The starting design was an antibody Fv modelled against the molybdopterin synthase catalytic subunit from Campylobacterales, with both chains touching the target. Structures were computed rather than measured, and every effect on binding was a judgement drawn from a prediction model's assessment of the interface.

Target: MLKIIQGALDTRELLKAYQEEACAKNFGAFCVFVGIVRKEDNIQGLSFDIYEALLKTWFEKWHHKAKDLGVVLKMAHSLGDVLIGQSSFLCVSMGKNRKNALELYENFIEDFKHNAPIWKYDLIHNKRIYAKERSHPLKGSGLLA

Starting design: VH: QVQLQESGPGLVKPSETLSLTCTVSGFILSRIFVHWVRQAPGKGLEWLGVINTGGFTAYNTPFTSRLTISVDTSKNQFSLKLSSVTAADTAVYYCARMDGPGLRHWGQGTLVTVSS VL: EIVLTQSPDFQSVTPKEKVTITCRASQSVSNSLHWYQQKPDQSPKLLIKHASILVSGIPSRFSGSGSGTDFTLTINSLEAEDAATYYCQQTEELPSTFGQGTKLEIK

Predicted structure:
């Protein structure tokens, strides 16, 4: 399931719900990635635009691929403003088979970094500044203008 | 600074394949989404489909059997092929690049006329 | 597929007046709605993204508002160069769709 959430994620509440699903399905593997907005020079946070239809379509392809391996993928991403210390991204790869869950997790995050239709802006003095210089990957980042 | 340029034949016969190329310059290609949009003479805009540099595609439903969009990243070229064309496919064809969810950068468009 | 219906289809307007164009979606598109201007023999030009965010380089007399199913493009103090056809586009759901267009002419 993909969730697009206005503002910062409540990762605690999301993870609680996803873990309850894993337990109900008798899954033993639960791999979590949380993207947290870091403190950097002169920013108050980040802001995100999303092409929602393309993100949904991109995620459905991954969701189907995961299902073929007995893995359930969950993803949540923020739309709009997220301040330093808040979370903007969450994904969970869960299943019975630890090896499949981990392999899918790594491949999914790599593809997210390169292909997800999500744009990232710096928040500076309450204004959105396109983060073009940061859109080249940091290791693990998949966003570009 | 981003520039897009459509090219291809201006006249295509009915039942044949319309083939267009969009050449993109002025940026680094590692996460680019290019859309194709067309406009019949005197009519509105019609979204045809999209491709990114990783090869992810999506097509407008009526075109799924006739339309192929592809990319050659070594040449910064995006291609559109529309098979089995009719007079209803006569239009100006645009390629456009996203900046956020909106189509920020557009080519000048190329008129394709389907006529015998 | 989501149908976008613009209103009016055509409007003849006087410079300096306020102009309002509406776009109604057949189902909720949240804020995934964008506005374009197209002058004769030109490519469309993005004005407003995500319902209300003014694109860099677009004059501040343009603004957008709305969410869900009802959206408005406003031109405060119309200028002669604003004579064009205006389109809304939704990106909430594939296929992406455009409104039928609203043509503005100067009296």
């Amino acid at each position: 399931m993909l969730k697009i959430i206005q503002g910062a994620l409540d990762t605690r509440e999301l993870l609680k719900a996803y873990q309850e699903e894993a337990c109900a399905k008798n899954f033993g593997a639960f791999c979590v990635f949380v993207g947290i907005v870091r403190k950097e020079d002169n920013i108050q946070g980040l802001s995100f635009d999303i092409y929602e239809a393309l993100l949904k379509t991109w995620f459905e392809k991954w969701h189907h691929k995961a299902k073929d391996l007995g893995v359930v993928l969950k993803m949540a991403h923020s739309l709009g403003d997220v301040l330093i210390g808040q979370s903007s991204f969450l994904c969970v790869s869960m299943g019975k088979n630890r090896k499949n869950a981990l392999e899918l997790y790594e491949n999914f995050i790599e593809d997210f970094k390169h292909n997800a239709p999500i744009w990232k802006y710096d928040l500076i003095h309450n204004k959105r500044i396109y983060a073009k210089e940061r859109s080249h990957p940091l290791k693990g980042s998949g966003l570009l203008a | 600074q981003v520039q897009l340029q459509e090219s291809g034949p201006g006249l295509v016969k009915p039942s044949e394949t319309l083939s267009l190329t969009c050449t993109v310059s002025g940026f680094i290609l590692s996460r680019i989404f290019v859309h194709w949009v067309r406009q019949a003479p005197g009519k509105g805009l019609e979204w045809l489909g999209v491709i990114n540099t990783g090869g992810f595609t999506a097509y407008n439903t009526p075109f799924t059997s006739r339309l192929t969009i592809s990319v050659d990243t070594s040449k910064n070229q995006f291609s559109l092929k529309l098979s089995s064309v009719t007079a209803a496919d006569t239009a100006v064809y645009y390629c456009a690049r996203m900046d956020g969810p909106g189509l920020r950068h557009w080519g000048q468009g190329t008129l394709v006329t389907v006529s015998s | 597929e989501i149908v976008l219906t613009q209103s009016p289809d055509f409007q003849s307007v006087t410079p300096k007046e306020k102009v309002t164009i509406t776009c109604r979606a057949s189902q909720s598109v949240s804020n995934s709605l964008h506005w374009y201007q197209q002058k004769p023999d030109q490519s469309p030009k993005l004005l407003i993204k995500h319902a209300s965010i003014l694109v860099s380089g677009i004059p501040s007399r343009f603004s957008g508002s709305g969410s869900g199913t009802d959206f408005t493009l406003t031109i405060n103090s119309l200028e002669a160069e604003d004579a064009a056809t205006y389109y809304c586009q939704q990106t909430e759901e594939l296929p992406s769709t455009f409104g039928q267009g609203t043509k503005l002419e100067i009296k």

Numbering runs sequentially along each chain. Heavy-chain Phe33, Val50 and Met98 and light-chain Leu94 surrounded target Leu54, while both chains touched target Tyr51. Heavy-chain Phe56 lay against target Thr57, Trp58 and Lys61, and heavy-chain Asn52 hydrogen-bonded to target Asn115.

Round 1 put glycine in place of heavy-chain Arg31, a CDR-H1 residue that hydrogen-bonded to the target backbone at Lys113 and Leu143. Predicted binding was essentially unchanged, and arginine stayed. The pose shifted and glycine only grazed the target, suggesting that those bonds were dispensable.

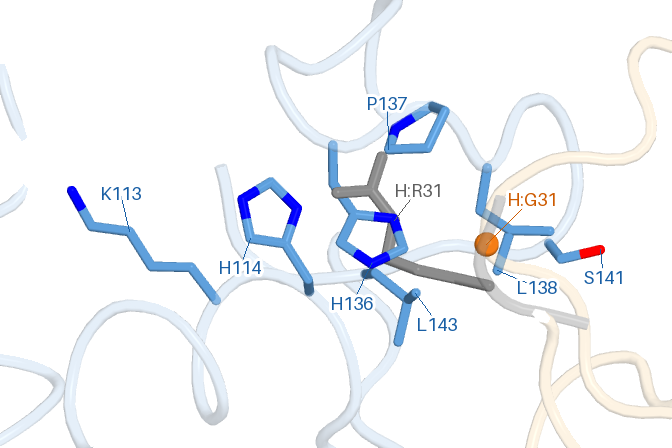
Glycine in place of heavy-chain Arg31 near target Lys113 and Leu143, with the old residue gray, the new orange and the target blue. Only one of the repeated predictions is pictured each time, with dashes for its possible hydrogen bonds; the text counts only contacts that most of the models share.

Round 2 put alanine in place of heavy-chain Val50, which rested against target Leu54 from CDR-H2. The variant ranked better and became the running best. Alanine made no lasting contact, but the pose moved, bringing heavy-chain Arg31 to the backbone of target Ile118 and heavy-chain Asn52 against target Asn115. That repositioning may explain the gain.

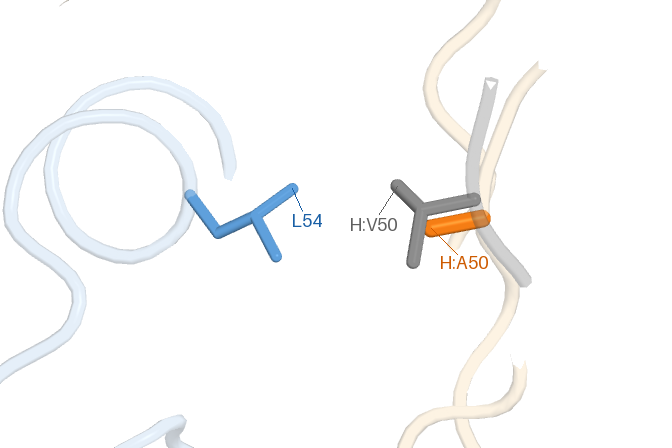
Alanine in place of heavy-chain Val50 beside target Leu54.

Round 3 tested valine in place of heavy-chain Phe33, whose CDR-H1 ring met target Leu54, Asn115 and Pro117. Predicted affinity fell sharply, and phenylalanine was retained. No reliable pose emerged; valine was probably too small to span these residues.

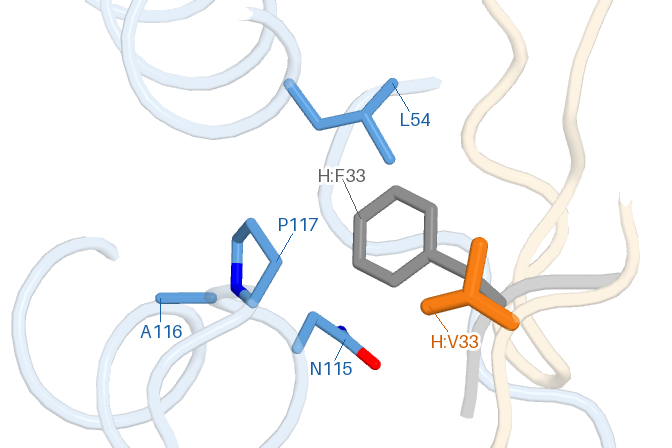
Valine in place of heavy-chain Phe33 near target Leu54 and Pro117.

Round 4 combined leucine in place of heavy-chain Arg31, then bonded to the target backbone around Lys113, with threonine in place of heavy-chain Phe33, which covered target Leu54 and Pro117. The pair ranked far worse and was dropped. The antibody could not be placed with confidence, consistent with loss of the ring, although neither mutation was isolated.

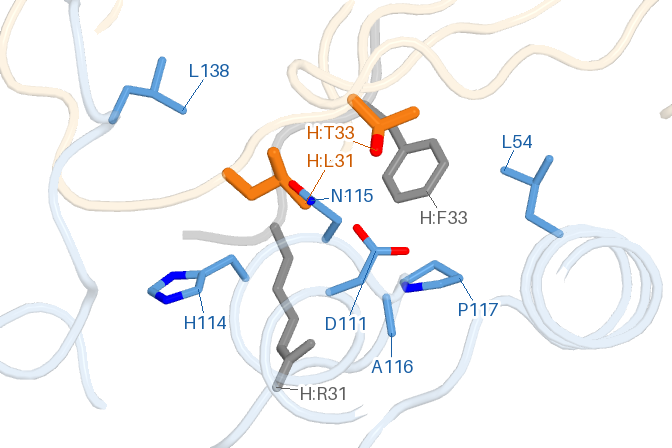
Heavy-chain Leu31 and Thr33 laid onto the earlier pose, near target Leu54, His114 and Pro117.

Round 5 put valine in place of both heavy-chain Ala50, which lacked stable contacts, and heavy-chain Gly100, which brushed target Trp119 and Tyr121 from CDR-H3. Predicted affinity rose, and both were carried forward. Val50 again met target Leu54, as now did heavy-chain Phe56, while Val100 touched the target only lightly. This design differed from the start by Val100 alone, so its advantage over the start belonged to that mutation, perhaps through a less flexible loop.

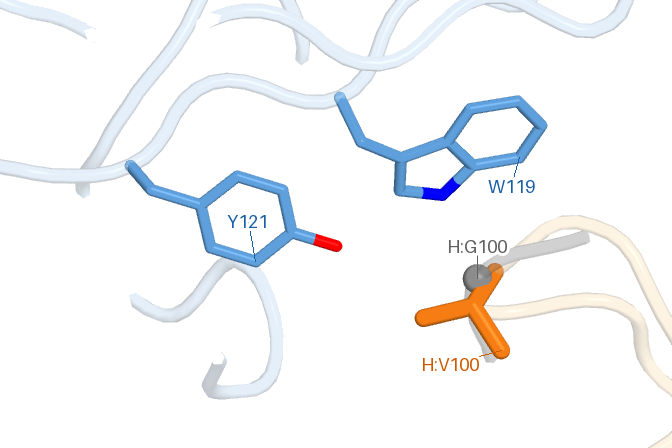
Valine in place of heavy-chain Gly100 near target Trp119 and Tyr121, overlaid in the new pose.

Round 6 paired leucine in place of heavy-chain Met98, which contacted target Tyr51 and Trp119, with glutamate in place of heavy-chain Arg104, which had no regular partner. Predicted binding was reduced, and neither CDR-H3 mutation was kept. Leucine held Tyr51 but lost Trp119; either its shorter reach or the charge reversal could have been responsible.

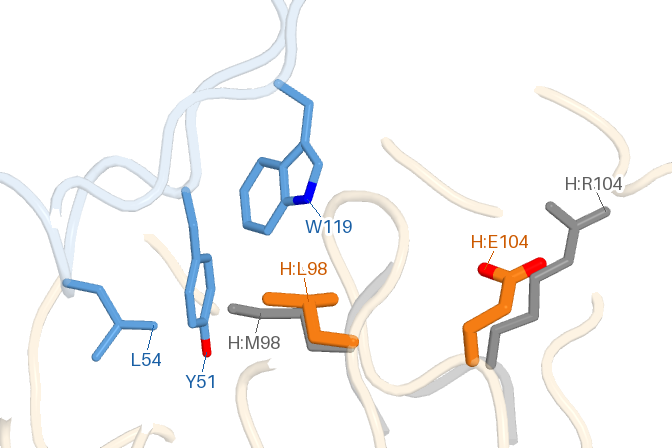
Heavy-chain Leu98 and Glu104 mutations with target Tyr51, Leu54 and Trp119.

Round 7 introduced leucine in place of heavy-chain Phe33 and tyrosine in place of light-chain Leu94 in CDR-L3. Both original residues touched target Leu54, with Phe33 also reaching target Pro117 and Leu94 target Thr57. The variant was predicted to bind far worse and was discarded. Its pose was uncertain, possibly because packing around Leu54 was disturbed from two sides.

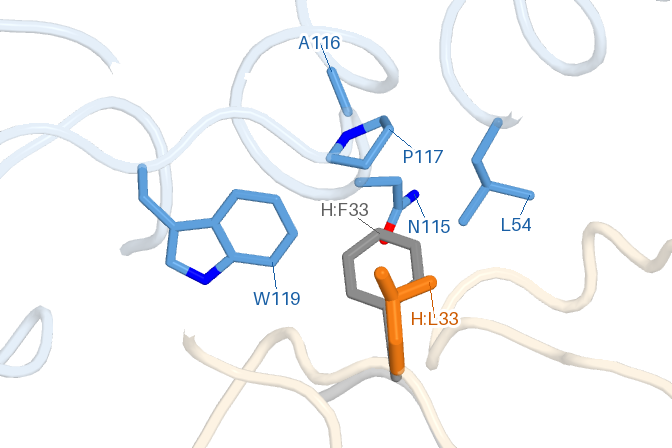
Leucine in place of heavy-chain Phe33, laid onto the earlier pose near target Leu54 and Pro117.

Round 8 placed alanine in CDR-H3 in place of heavy-chain Gly102, which had no persistent target contact. Predicted binding improved, giving a new running best. Alanine also stayed off the target, but heavy-chain Val100 and Pro101 now lay against target Tyr51, suggesting an indirect effect on loop shape.

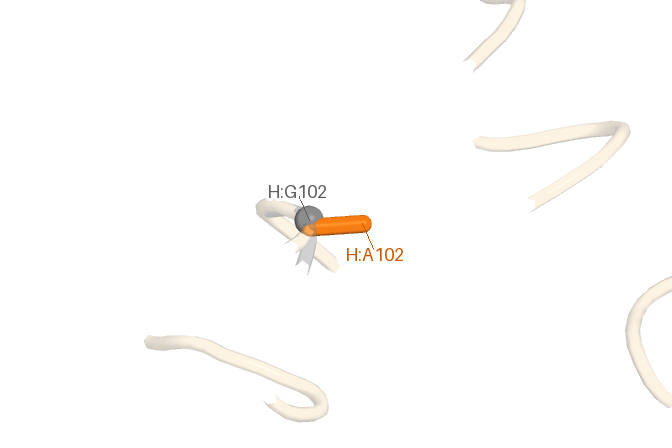
Alanine in place of heavy-chain Gly102, with no target residue close enough to draw.

Round 9 tried isoleucine in place of heavy-chain Arg31, bonded to the target backbone at Lys113 and Ala116, and tyrosine in place of heavy-chain Val100, which met target Tyr51 and Trp119. The pair ranked about the same and was not adopted. In a shifted pose, tyrosine added contacts with target Asp49 and Ile50, while isoleucine only skimmed the surface. Gains and losses may have cancelled.

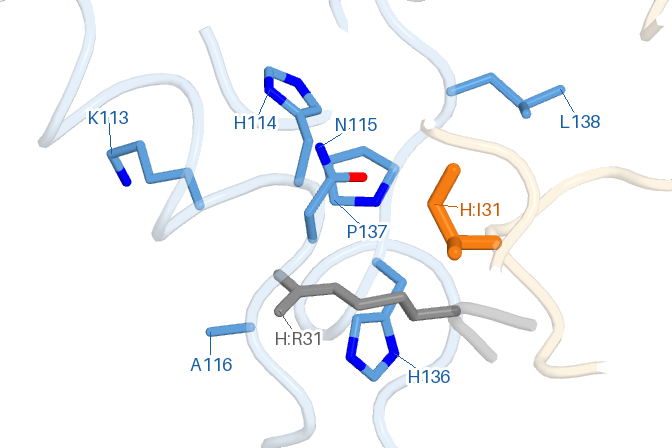
Isoleucine in place of heavy-chain Arg31 near target His114, Asn115 and Leu138.

Round 10 again put glycine in place of heavy-chain Arg31, now hydrogen-bonded to target Lys113, Ala116 and Trp119. Predicted affinity held roughly level, and the running best stood. Glycine scarcely reached target His114, and a shift in pose may have compensated.

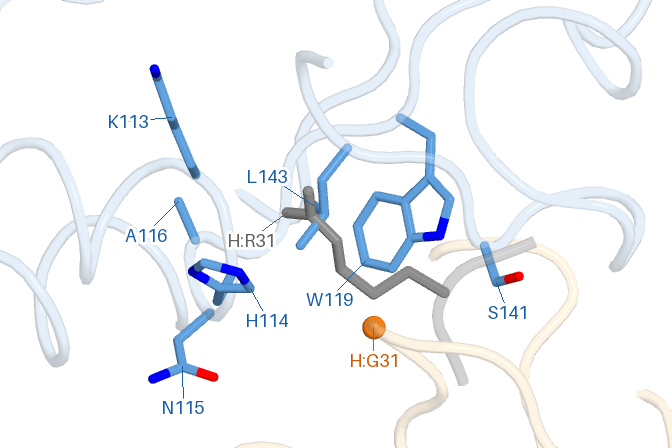
Glycine in place of heavy-chain Arg31 near target Lys113, His114 and Ala116.

Round 11 tested tyrosine in place of heavy-chain Pro101, which leaned on target Tyr51. The mutation was expected to reduce affinity and was set aside. Tyrosine kept that contact and bonded to the backbone of target Ile50, but heavy-chain Val100 left Tyr51. Proline's rigidity may have mattered more than an added bond.

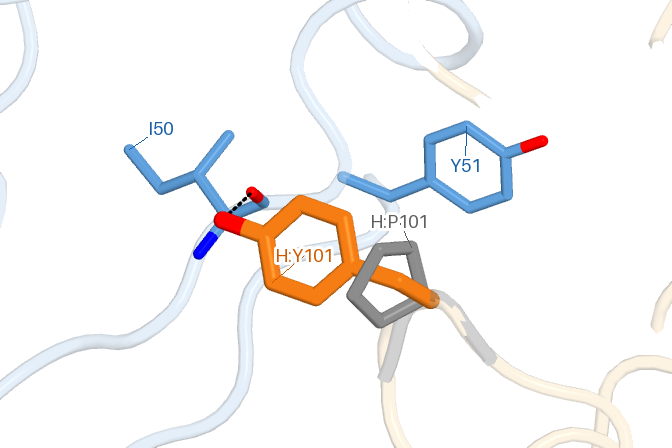
Tyrosine in place of heavy-chain Pro101 beside target Ile50 and Tyr51.

Round 12 combined threonine in place of heavy-chain Val50, next to target Leu54, with glutamine in place of light-chain Thr91, next to target Tyr51. Predicted binding was greatly reduced, and neither was kept. Both contacts survived and glutamine hydrogen-bonded to Tyr51, but heavy-chain Val100 lost that ring. Burying more polar groups may have been costly, though the mutations were not separated.

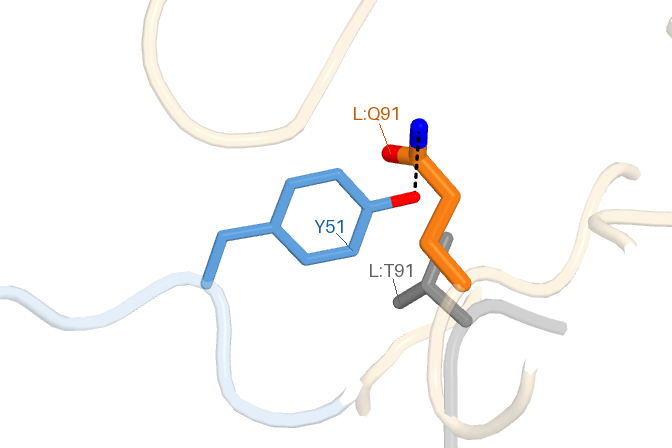
Glutamine in place of light-chain Thr91 beside target Tyr51.

Round 13 put arginine in place of light-chain Glu92, which grazed target Ala53. The variant ranked about equally, so glutamate remained. Arginine made the same faint contact, suggesting that charge mattered little at this edge.

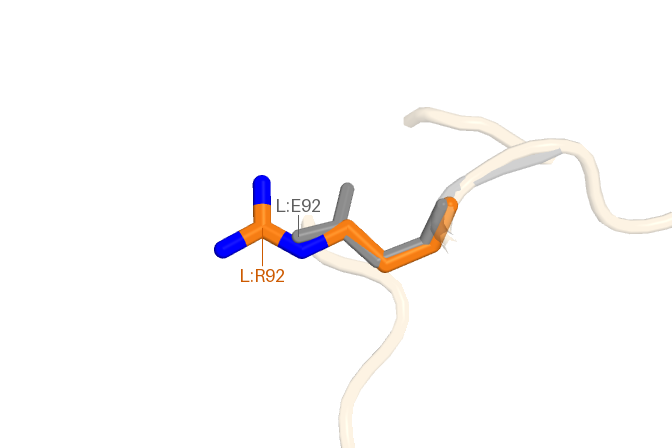
Arginine in place of light-chain Glu92, with no target residue within drawing range.

Round 14 tried tyrosine in place of heavy-chain Leu29, in light contact with target Tyr130 and Leu144. Predicted binding was about unchanged, and leucine stayed. The new residue bonded through its backbone to Tyr130 and lay against target Lys132; the contacts did not explain the absence of a gain.

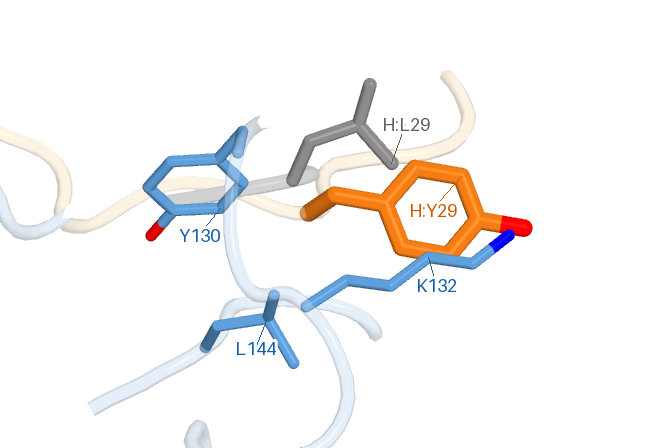
Tyrosine in place of heavy-chain Leu29 near target Tyr130, Lys132 and Leu144.

Round 15 paired serine in place of heavy-chain Gly54, which brushed target Asn115, with histidine in place of light-chain Leu94, which sat against target Ala53, Leu54 and Thr57. Predicted affinity fell steeply, and both were rejected. Serine made little contact and histidine bonded to target Tyr51 and Thr57, while heavy-chain Asn52 lost its bond to the Asn115 backbone and heavy-chain Val100 left Tyr51. Either a disturbed CDR-H2 or a polar ring on the hydrophobic patch could have contributed.

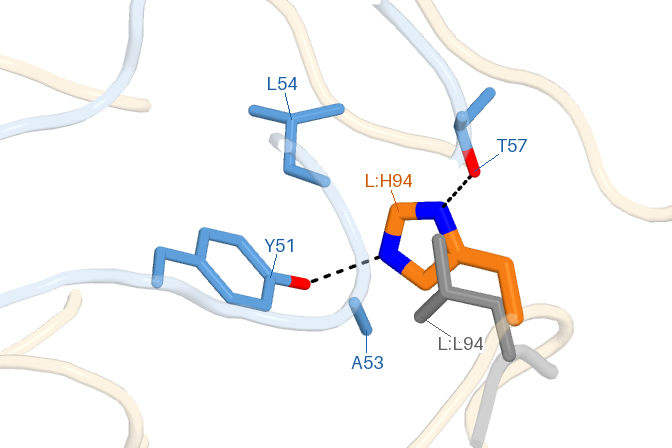
Histidine in place of light-chain Leu94 among target Tyr51, Ala53, Leu54 and Thr57.

The overall best came from round 8, with valine in place of heavy-chain Gly100 and alanine in place of heavy-chain Gly102. It ranked far better than the start, and its interface was predicted with confidence.

Final design: VH: QVQLQESGPGLVKPSETLSLTCTVSGFILSRIFVHWVRQAPGKGLEWLGVINTGGFTAYNTPFTSRLTISVDTSKNQFSLKLSSVTAADTAVYYCARMDVPALRHWGQGTLVTVSS VL: EIVLTQSPDFQSVTPKEKVTITCRASQSVSNSLHWYQQKPDQSPKLLIKHASILVSGIPSRFSGSGSGTDFTLTINSLEAEDAATYYCQQTEELPSTFGQGTKLEIK

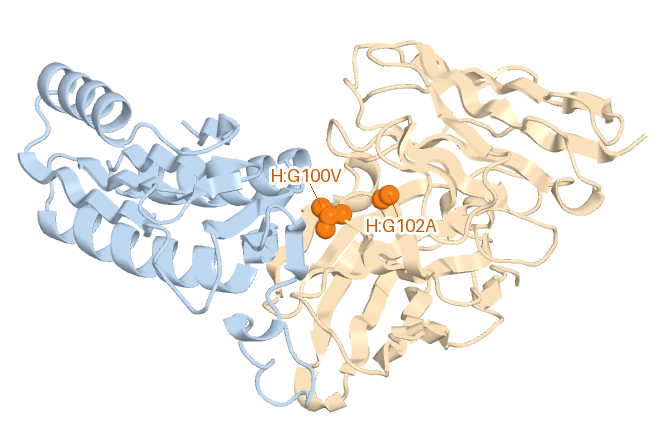
The final complex, with the target pale blue, the antibody pale orange and the changed side chains as orange spheres.

The predictions favored hydrophobic cover over target Tyr51, Leu54, Pro117 and Trp119. This came from an aromatic ring at heavy-chain position 33 and a CDR-H3 bearing Met98, Val100 and Pro101, backed by Ala102. Light-chain Thr91 and Leu94 and heavy-chain Val50, Asn52 and Phe56 completed the core, with Asn52 hydrogen-bonding to target Asn115. Heavy-chain positions 29 and 31 and light-chain position 92 tolerated change. The predictions argued against shrinking Phe33 or putting a bulky ring in place of Pro101 and, on paired mutations only, against adding polarity beside target Tyr51 and Leu54, even where new hydrogen bonds formed.